User: How can a small binder cover a site on pyridoxal kinase where greasy helix surfaces lie beside charged side chains and exposed loop backbone?

The target: MLYPPAISSPPNLIELEILCEHPVNNVEQAIAASRELIAKGPEIVLVKHLARAGISPDRFEMLLVTKDEAWHISRPLVDFGSRQPVGVGDVTSGLLLVKLLQGATVRDALEHVTAAVYEIMIATKSMQEYELQVVAAQDRIAMPEHLFSATQL

The starting minibinder: MEEEFERFKRGLAEVLDEREAYLAENRPGMSAEEREELKRRARDYYEGEFRRALEADPDAYERKFAVIN

Structure prediction before any mutation:
């Protein structure tokens, strides 16, 4: 077992409940809870896994909330059996930050990150496709991927 | 900044290790060498992007996101 748990990251549902100090049982409540936190300083709340507060219990769902916007996205669950990789949330929030600092809208950043993490987890891409992605990033040729669409709430 | 980068690297490594296990089981025609190269290239690409973002704006992560401590 490695020592330090990752503790400074955007919240999952339970962590959101801890931060706002009340239950969150649906998406509307998650938006409201997120806006309570945003009023205290942060610009964005990413709820990394809506779980029971989500719309579709058989999918992996995230919610991104800003002062003026709320975006929902879902993707298929990726089942690794009894093990769930620790760190999907940290990769997600890190890549989201990358896209935001590159000038993407919150909608586009959320869509990109959801597709990227999904492809990382179950990608069947060949080695040539990964090399092409690296070249495109270096040449700043956009390869937009809207495998999953966010819905404004 | 260095704490956020180490956390990202660790998380990415764990996700890529699970992907490698998945590929080994579901893509038996892919050699171990191909899987390792795929992992290395993905790691280098995403770590590079995140490092560059943190270097450009070291405080952005904590400023933008609500986080649990």
């Amino acid at each position: 077992m490695l020592y330090p748990p990752a503790i400074s990251s955007p919240p999952n549902l339970i962590e959101l409940e801890i931060l706002c100090e009340h239950p969150v049982n649906n998406v509307e409540q998650a938006i409201a809870a997120s806006r309570e936190l945003i009023a205290k300083g942060p610009e964005i709340v990413l709820v990394k896994h809506l779980a029971r507060a989500g719309i579709s219990p058989d999918r992996f769902e995230m919610l991104l909330v800003t002062k003026d916007e709320a975006w929902h996205i879902s993707r298929p669950l990726v089942d690794f059996g009894s093990r769930q990789p620790v760190g999907v949330g940290d990769v997600t929030s890190g890549l989201l930050l990358v896209k935001l600092l590159q000038g993407a809208t919150v909608r586009d950043a959320l869509e990109h990150v959801t597709a990227a993490v999904y492809e990382i987890m179950i990608a069947t891409k060949s080695m040539q496709e990964y090399e092409l992605q690296v070249v495109a990033a270096q040449d700043r040729i956009a390869m937009p991927e809207h495998l999953f669409s966010a819905t404004q709430l | 900044m260095e704490e956020e980068f180490e956390r990202f690297k660790r998380g990415l490594a764990e996700v890529l290790d699970e992907r490698e296990a998945y590929l080994a089981e579901n893509r038996p025609g892919m050699s171990a060498e191909e899987r390792e190269e795929l992992k290395r290239r993905a790691r280098d690409y995403y770590e590079g992007e995140f490092r560059r973002a943190l270097e450009a704006d070291p405080d952005a992560y904590e400023r933008k996101f609500a986080v649990i401590n």

Reply: It has to bury nonpolar surface without stranding polar groups away from water. All structures and outcomes here come from computation, not experiment. Each variant is built on and compared with the best design so far, and only improvements are kept.

User: Binder loop residue Ala66 touches target Leu37 and Pro42 and shares a backbone hydrogen bond with Ile44. Does A66M enhance binding?

Reply: Yes, predicted binding improves greatly, and the mutation is kept. Met66 lies against target Ala6, Ile7 and Ser8 instead, while binder Arg7 and Arg27 gain hydrogen bonds. The longer, flexible side chain probably reaches loop surface that alanine cannot.

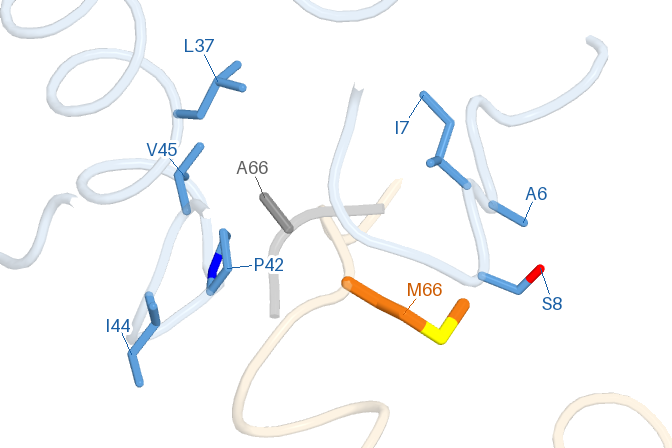
A66M near target Ala6, Ile7 and Ser8, with the old side chain gray, the new orange and target residues blue. These views use one predicted model apiece and draw its polar contacts as dashes; the text goes by what most predictions agree on, which may be fewer bonds.

User: Binder Arg7 bonds to target Ser8 and Asp90, binder Phe50 covers target Gly94 and Val98, and Met66 sits as described. Sum up R7H/F50N/M66Q.

Reply: Decline, predicted to be steep. No reliable bound arrangement emerges. Losing a salt bridge and two nonpolar side chains could explain it, but their effects are inseparable.

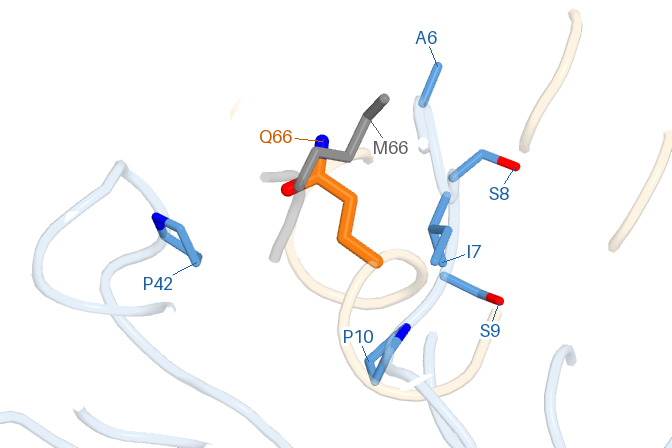
M66Q overlaid on the earlier pose, near target Ala6, Ile7 and Ser8.

User: The binder's terminal Asn69 grazes target Pro4 and Pro5. What does N69S do to affinity?

Reply: It leaves predicted affinity about the same, so asparagine stays. Serine brushes target Pro5 and Leu19, probably too lightly to matter.

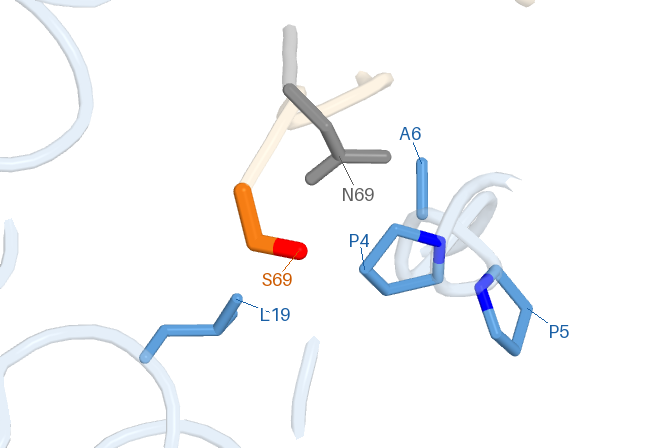
N69S beside target Pro4, Pro5 and Leu19.

User: In the binder's first helix, Glu14 skims target Val86, and Arg19 hydrogen-bonds to target Ile120's backbone. If I introduce E14R/R19K/N69D, altering the tail too, what happens?

Reply: Modelled binding decreases sharply, with no dependable placement on the target. The charge changes or lysine's shorter reach might contribute, but none is tested alone.

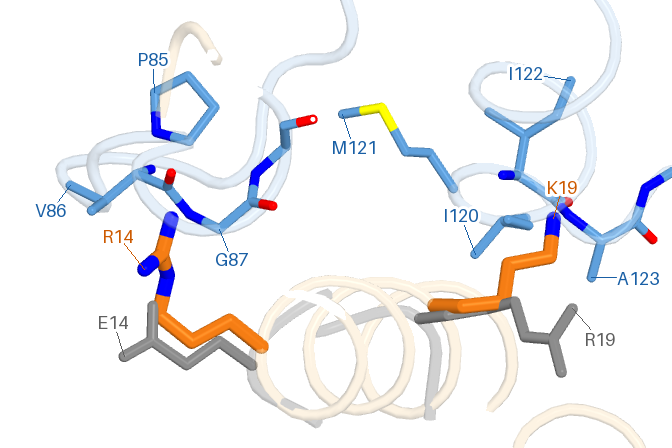
R19K and E14R overlaid on the earlier pose, near target Val86, Ile120 and Met121.

User: Does F50E, replacing the binder's second-helix ring over target Gly94 and Val98, enhance binding?

Reply: No, it greatly reduces predicted binding, and no convincing complex forms. Burying a carboxylate against this nonpolar patch would probably cost it its water without supplying a partner.

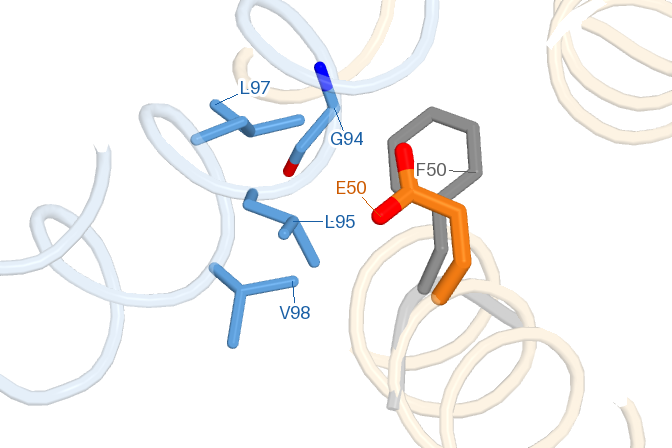
F50E overlaid on the earlier pose, by target Gly94 and Val98.

User: Glu18, in the binder's first helix, touches target Phe80 and forms a salt bridge with Arg83. Describe the consequence of E18F.

Reply: Improvement, as modelled, so it is carried forward. Phe18 rests against target Phe80, Arg83, Gln84 and Pro85. A broad ring meeting aromatic and proline surfaces apparently outweighs the lost salt bridge.

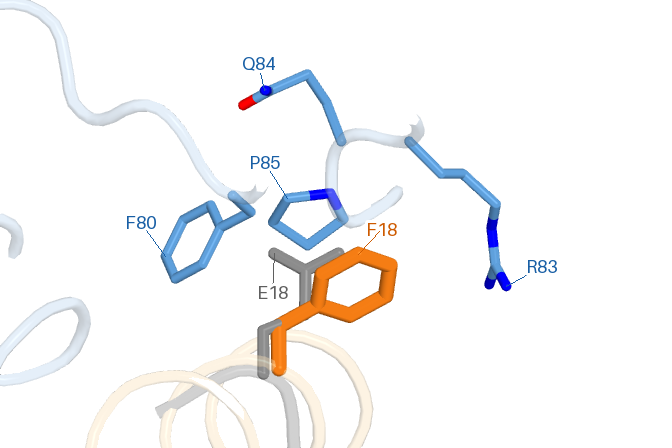
E18F among target Phe80, Arg83, Gln84 and Pro85.

User: Binder Gly11 lightly meets target Gly87, binder Ala42 has no steady partner, and the tail's Asn69 touches target Pro5. What does G11A/A42M/N69S do to affinity?

Reply: It reduces predicted affinity severely. Ala11 meets target Gly87 and Asp90, Met42 reaches target Ile120 and Ile141, and the first helix loses contacts with target Met121 and Ile122. Methionine may crowd that helix, though this variant doesn't isolate it.

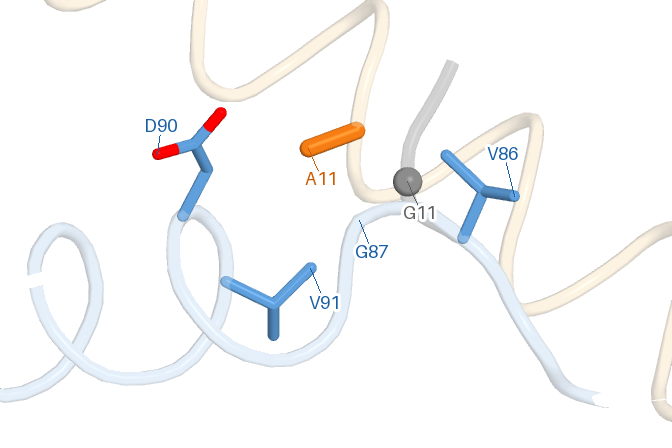
G11A near target Val86, Gly87, Asp90 and Val91.

User: Binder Val67 touches target Leu19, Leu37 and Pro42 and pairs backbones with Ile7, while binder Glu14 and Asn69 meet target Val86 and Pro5. What happens with E14L/V67F/N69L?

Reply: Computed binding falls steeply. Leu14 still touches target Val86, but the binder shifts, Phe67 lands on target Leu97, and Leu69 has no steady partner. The bulkier tail may not fit its former site.

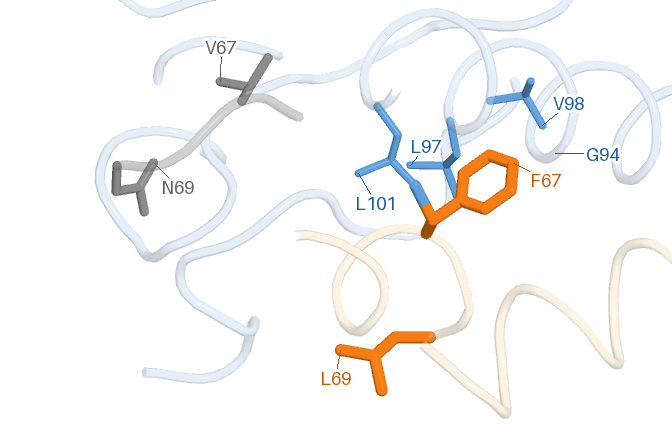
V67F and N69L near target Leu97 and Val98, with the old binder overlaid on the new pose.

User: Binder loop residue Arg27 only brushes target Ala123 and Thr124. Does R27F enhance binding?

Reply: No, predicted binding is much weaker, without a trustworthy pose. Such faint contacts don't explain so large a loss.

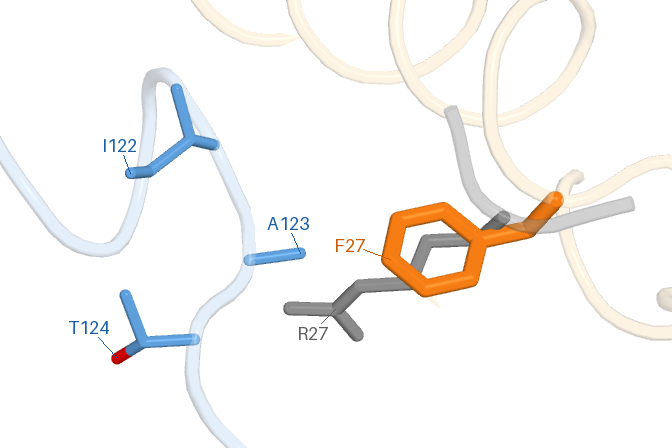
R27F overlaid on the earlier pose, near target Ile122, Ala123 and Thr124.

User: Binder Gly11 skims target Gly87, and binder Arg19 bonds to target Ile120. Lys64, in the binder's third helix, touches target Leu97 and forms a salt bridge with Glu43. A verdict on G11A/R19A/K64L?

Reply: Improvement in predicted binding, and all three are kept. Ala11 contacts target Gly87 and Asp90, and Ala19 contacts target Met121. Leu64 loses the salt bridge but retains backbone hydrogen bonds with target Glu43 and Ile44. Binder Phe18 also gains target Asp79 and Met121, so the first helix may settle more snugly, though no single mutation can be credited.

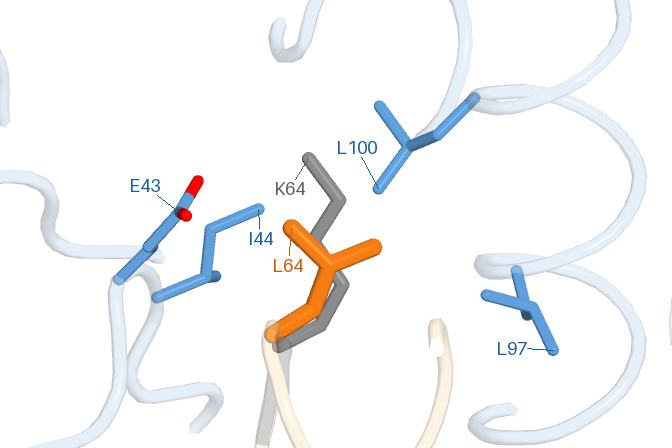
K64L beside target Glu43, Ile44 and Leu97.

User: Ala21, in the binder's first helix, rests against target Arg83. What does A21S do to affinity?

Reply: It reduces modelled affinity. Serine hydrogen-bonds to that arginine and binder Glu25 gains a salt bridge to it, but binder Phe18 loses target Val78, Asp79 and Met121. The polar gains seemingly fail to repay the lost packing.

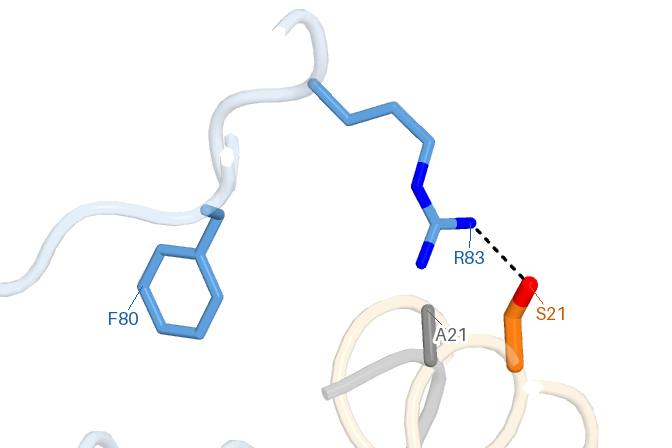
A21S beside target Phe80 and Arg83.

User: Binder Phe18 nestles against the target's Phe80 loop, binder Arg41 lacks a steady partner, and binder Phe65 touches target Pro10, Ile44, Leu96 and Leu97. Suppose I introduce F18Y/R41E/F65M?

Reply: Predicted binding decreases greatly. Tyr18 loses target Val78, Asp79 and Met121, Glu41 grazes target Gln128, and Met65 reaches only target Ser93 and Leu96. Poorer packing at both former phenylalanines is a plausible cause.

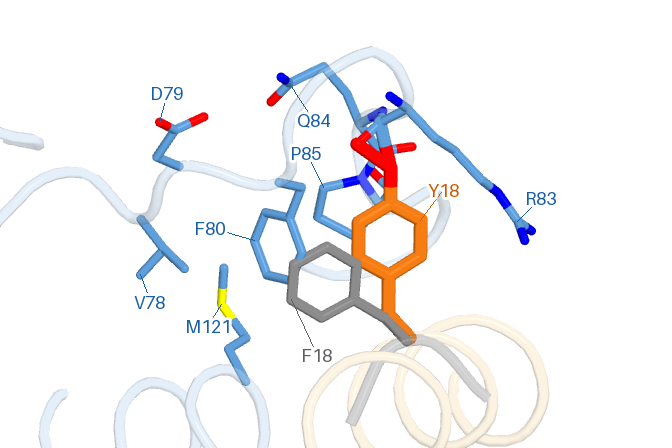
F18Y among target Val78, Phe80, Pro85 and Met121.

User: Binder Ala11 sits against target Gly87 and Asp90. Does A11T enhance binding?

Reply: No, it sharply reduces computed binding. Threonine keeps those partners, yet binder Phe18 loses target Val78, Asp79 and Met121. A branched side chain in such close quarters may lever the helix away.

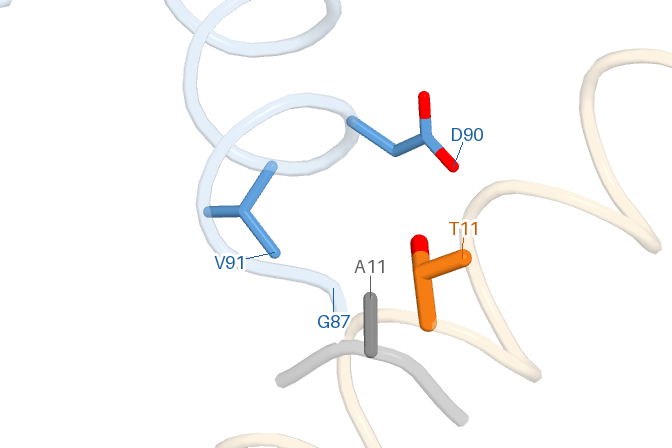
A11T against target Gly87, Asp90 and Val91.

User: Tyr46, in the binder's second helix, touches target Leu95, Ile120 and Tyr130. Describe Y46G.

Reply: Decline, and a large one by prediction. Glycine makes no lasting contact, the pose moves, and binder Phe8 loses target Leu95. Removing the ring probably leaves a cavity, and glycine may also loosen the helix.

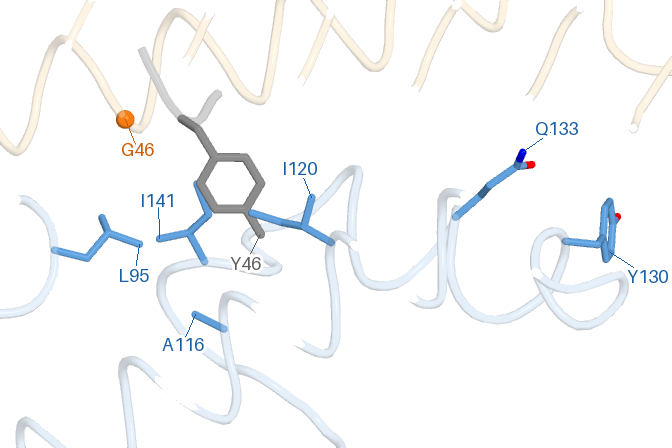
Y46G near target Leu95, Ile120 and Tyr130.

User: What does F50A, at the binder's contact with target Gly94 and Val98, do to affinity?

Reply: It lowers expected affinity. Alanine scarcely reaches target Val98. Together with glutamate's larger loss on an earlier design, this suggests that the patch rewards nonpolar bulk and tolerates a gap better than a negative charge.

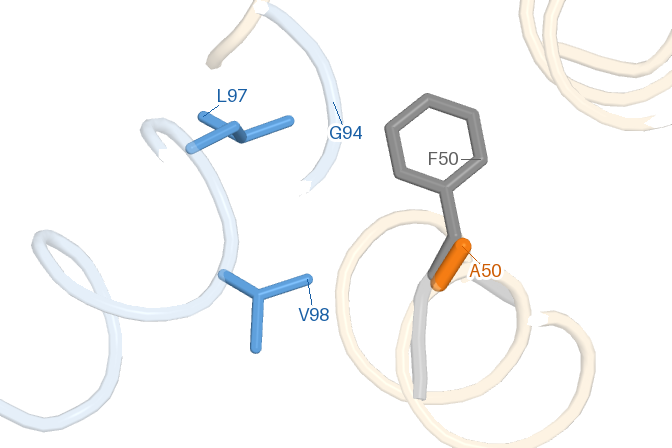
F50A by target Gly94, Leu97 and Val98.

User: Leu38, in the binder's second helix, just grazes target Met127. If I introduce L38P, what happens?

Reply: Modelled binding decreases. Proline finds no steady partner, the binder shifts, and its Val15 and Phe18 lose contacts. Lacking a backbone amide hydrogen, proline probably distorts the helix.

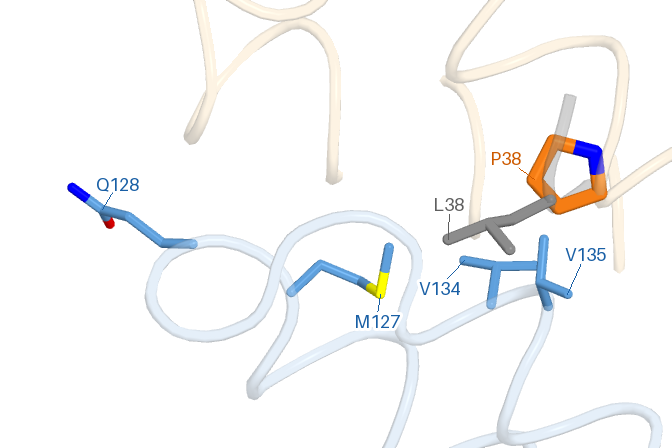
L38P near target Met127, Gln128 and Val134.

User: Which design is best overall?

Reply: The one carrying G11A/E18F/R19A/K64L/A66M, predicted to bind far better than the start: MEEEFERFKRALAEVLDFAEAYLAENRPGMSAEEREELKRRARDYYEGEFRRALEADPDAYERLFMVIN

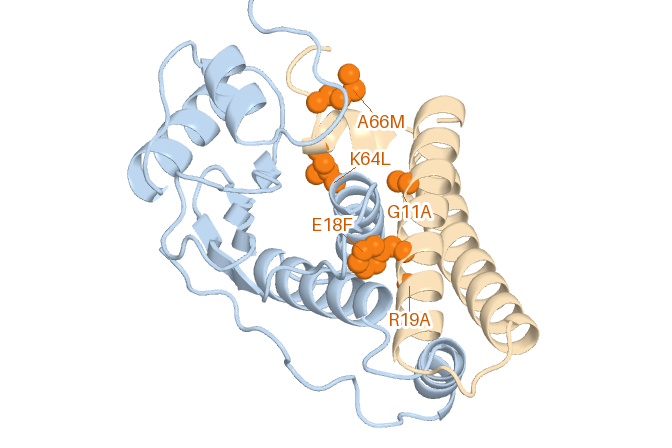
The final complex, with the target pale blue, the binder pale orange and the mutated side chains as orange spheres.

User: What does this target want from a binder?

Reply: The predictions favor well-fitted nonpolar packing. That means binder Phe18 against the target's Phe80 loop, large rings at binder positions 46 and 50 over target Leu95 and Val98, and methionine at 66 near target Ser8. Binder Phe8 and Phe65 also line the interface, though neither is tested alone, and the backbone at 64 pairs with target Glu43 and Ile44. Binder positions 11 and 21 prefer alanine to threonine and serine respectively, while Ala19 and Leu64 are supported only in combination.

The predictions argue against branching at binder position 11, phenylalanine at 27, proline at 38, glycine at 46, a small or acidic residue at 50, and polar contacts gained at the expense of Phe18's packing.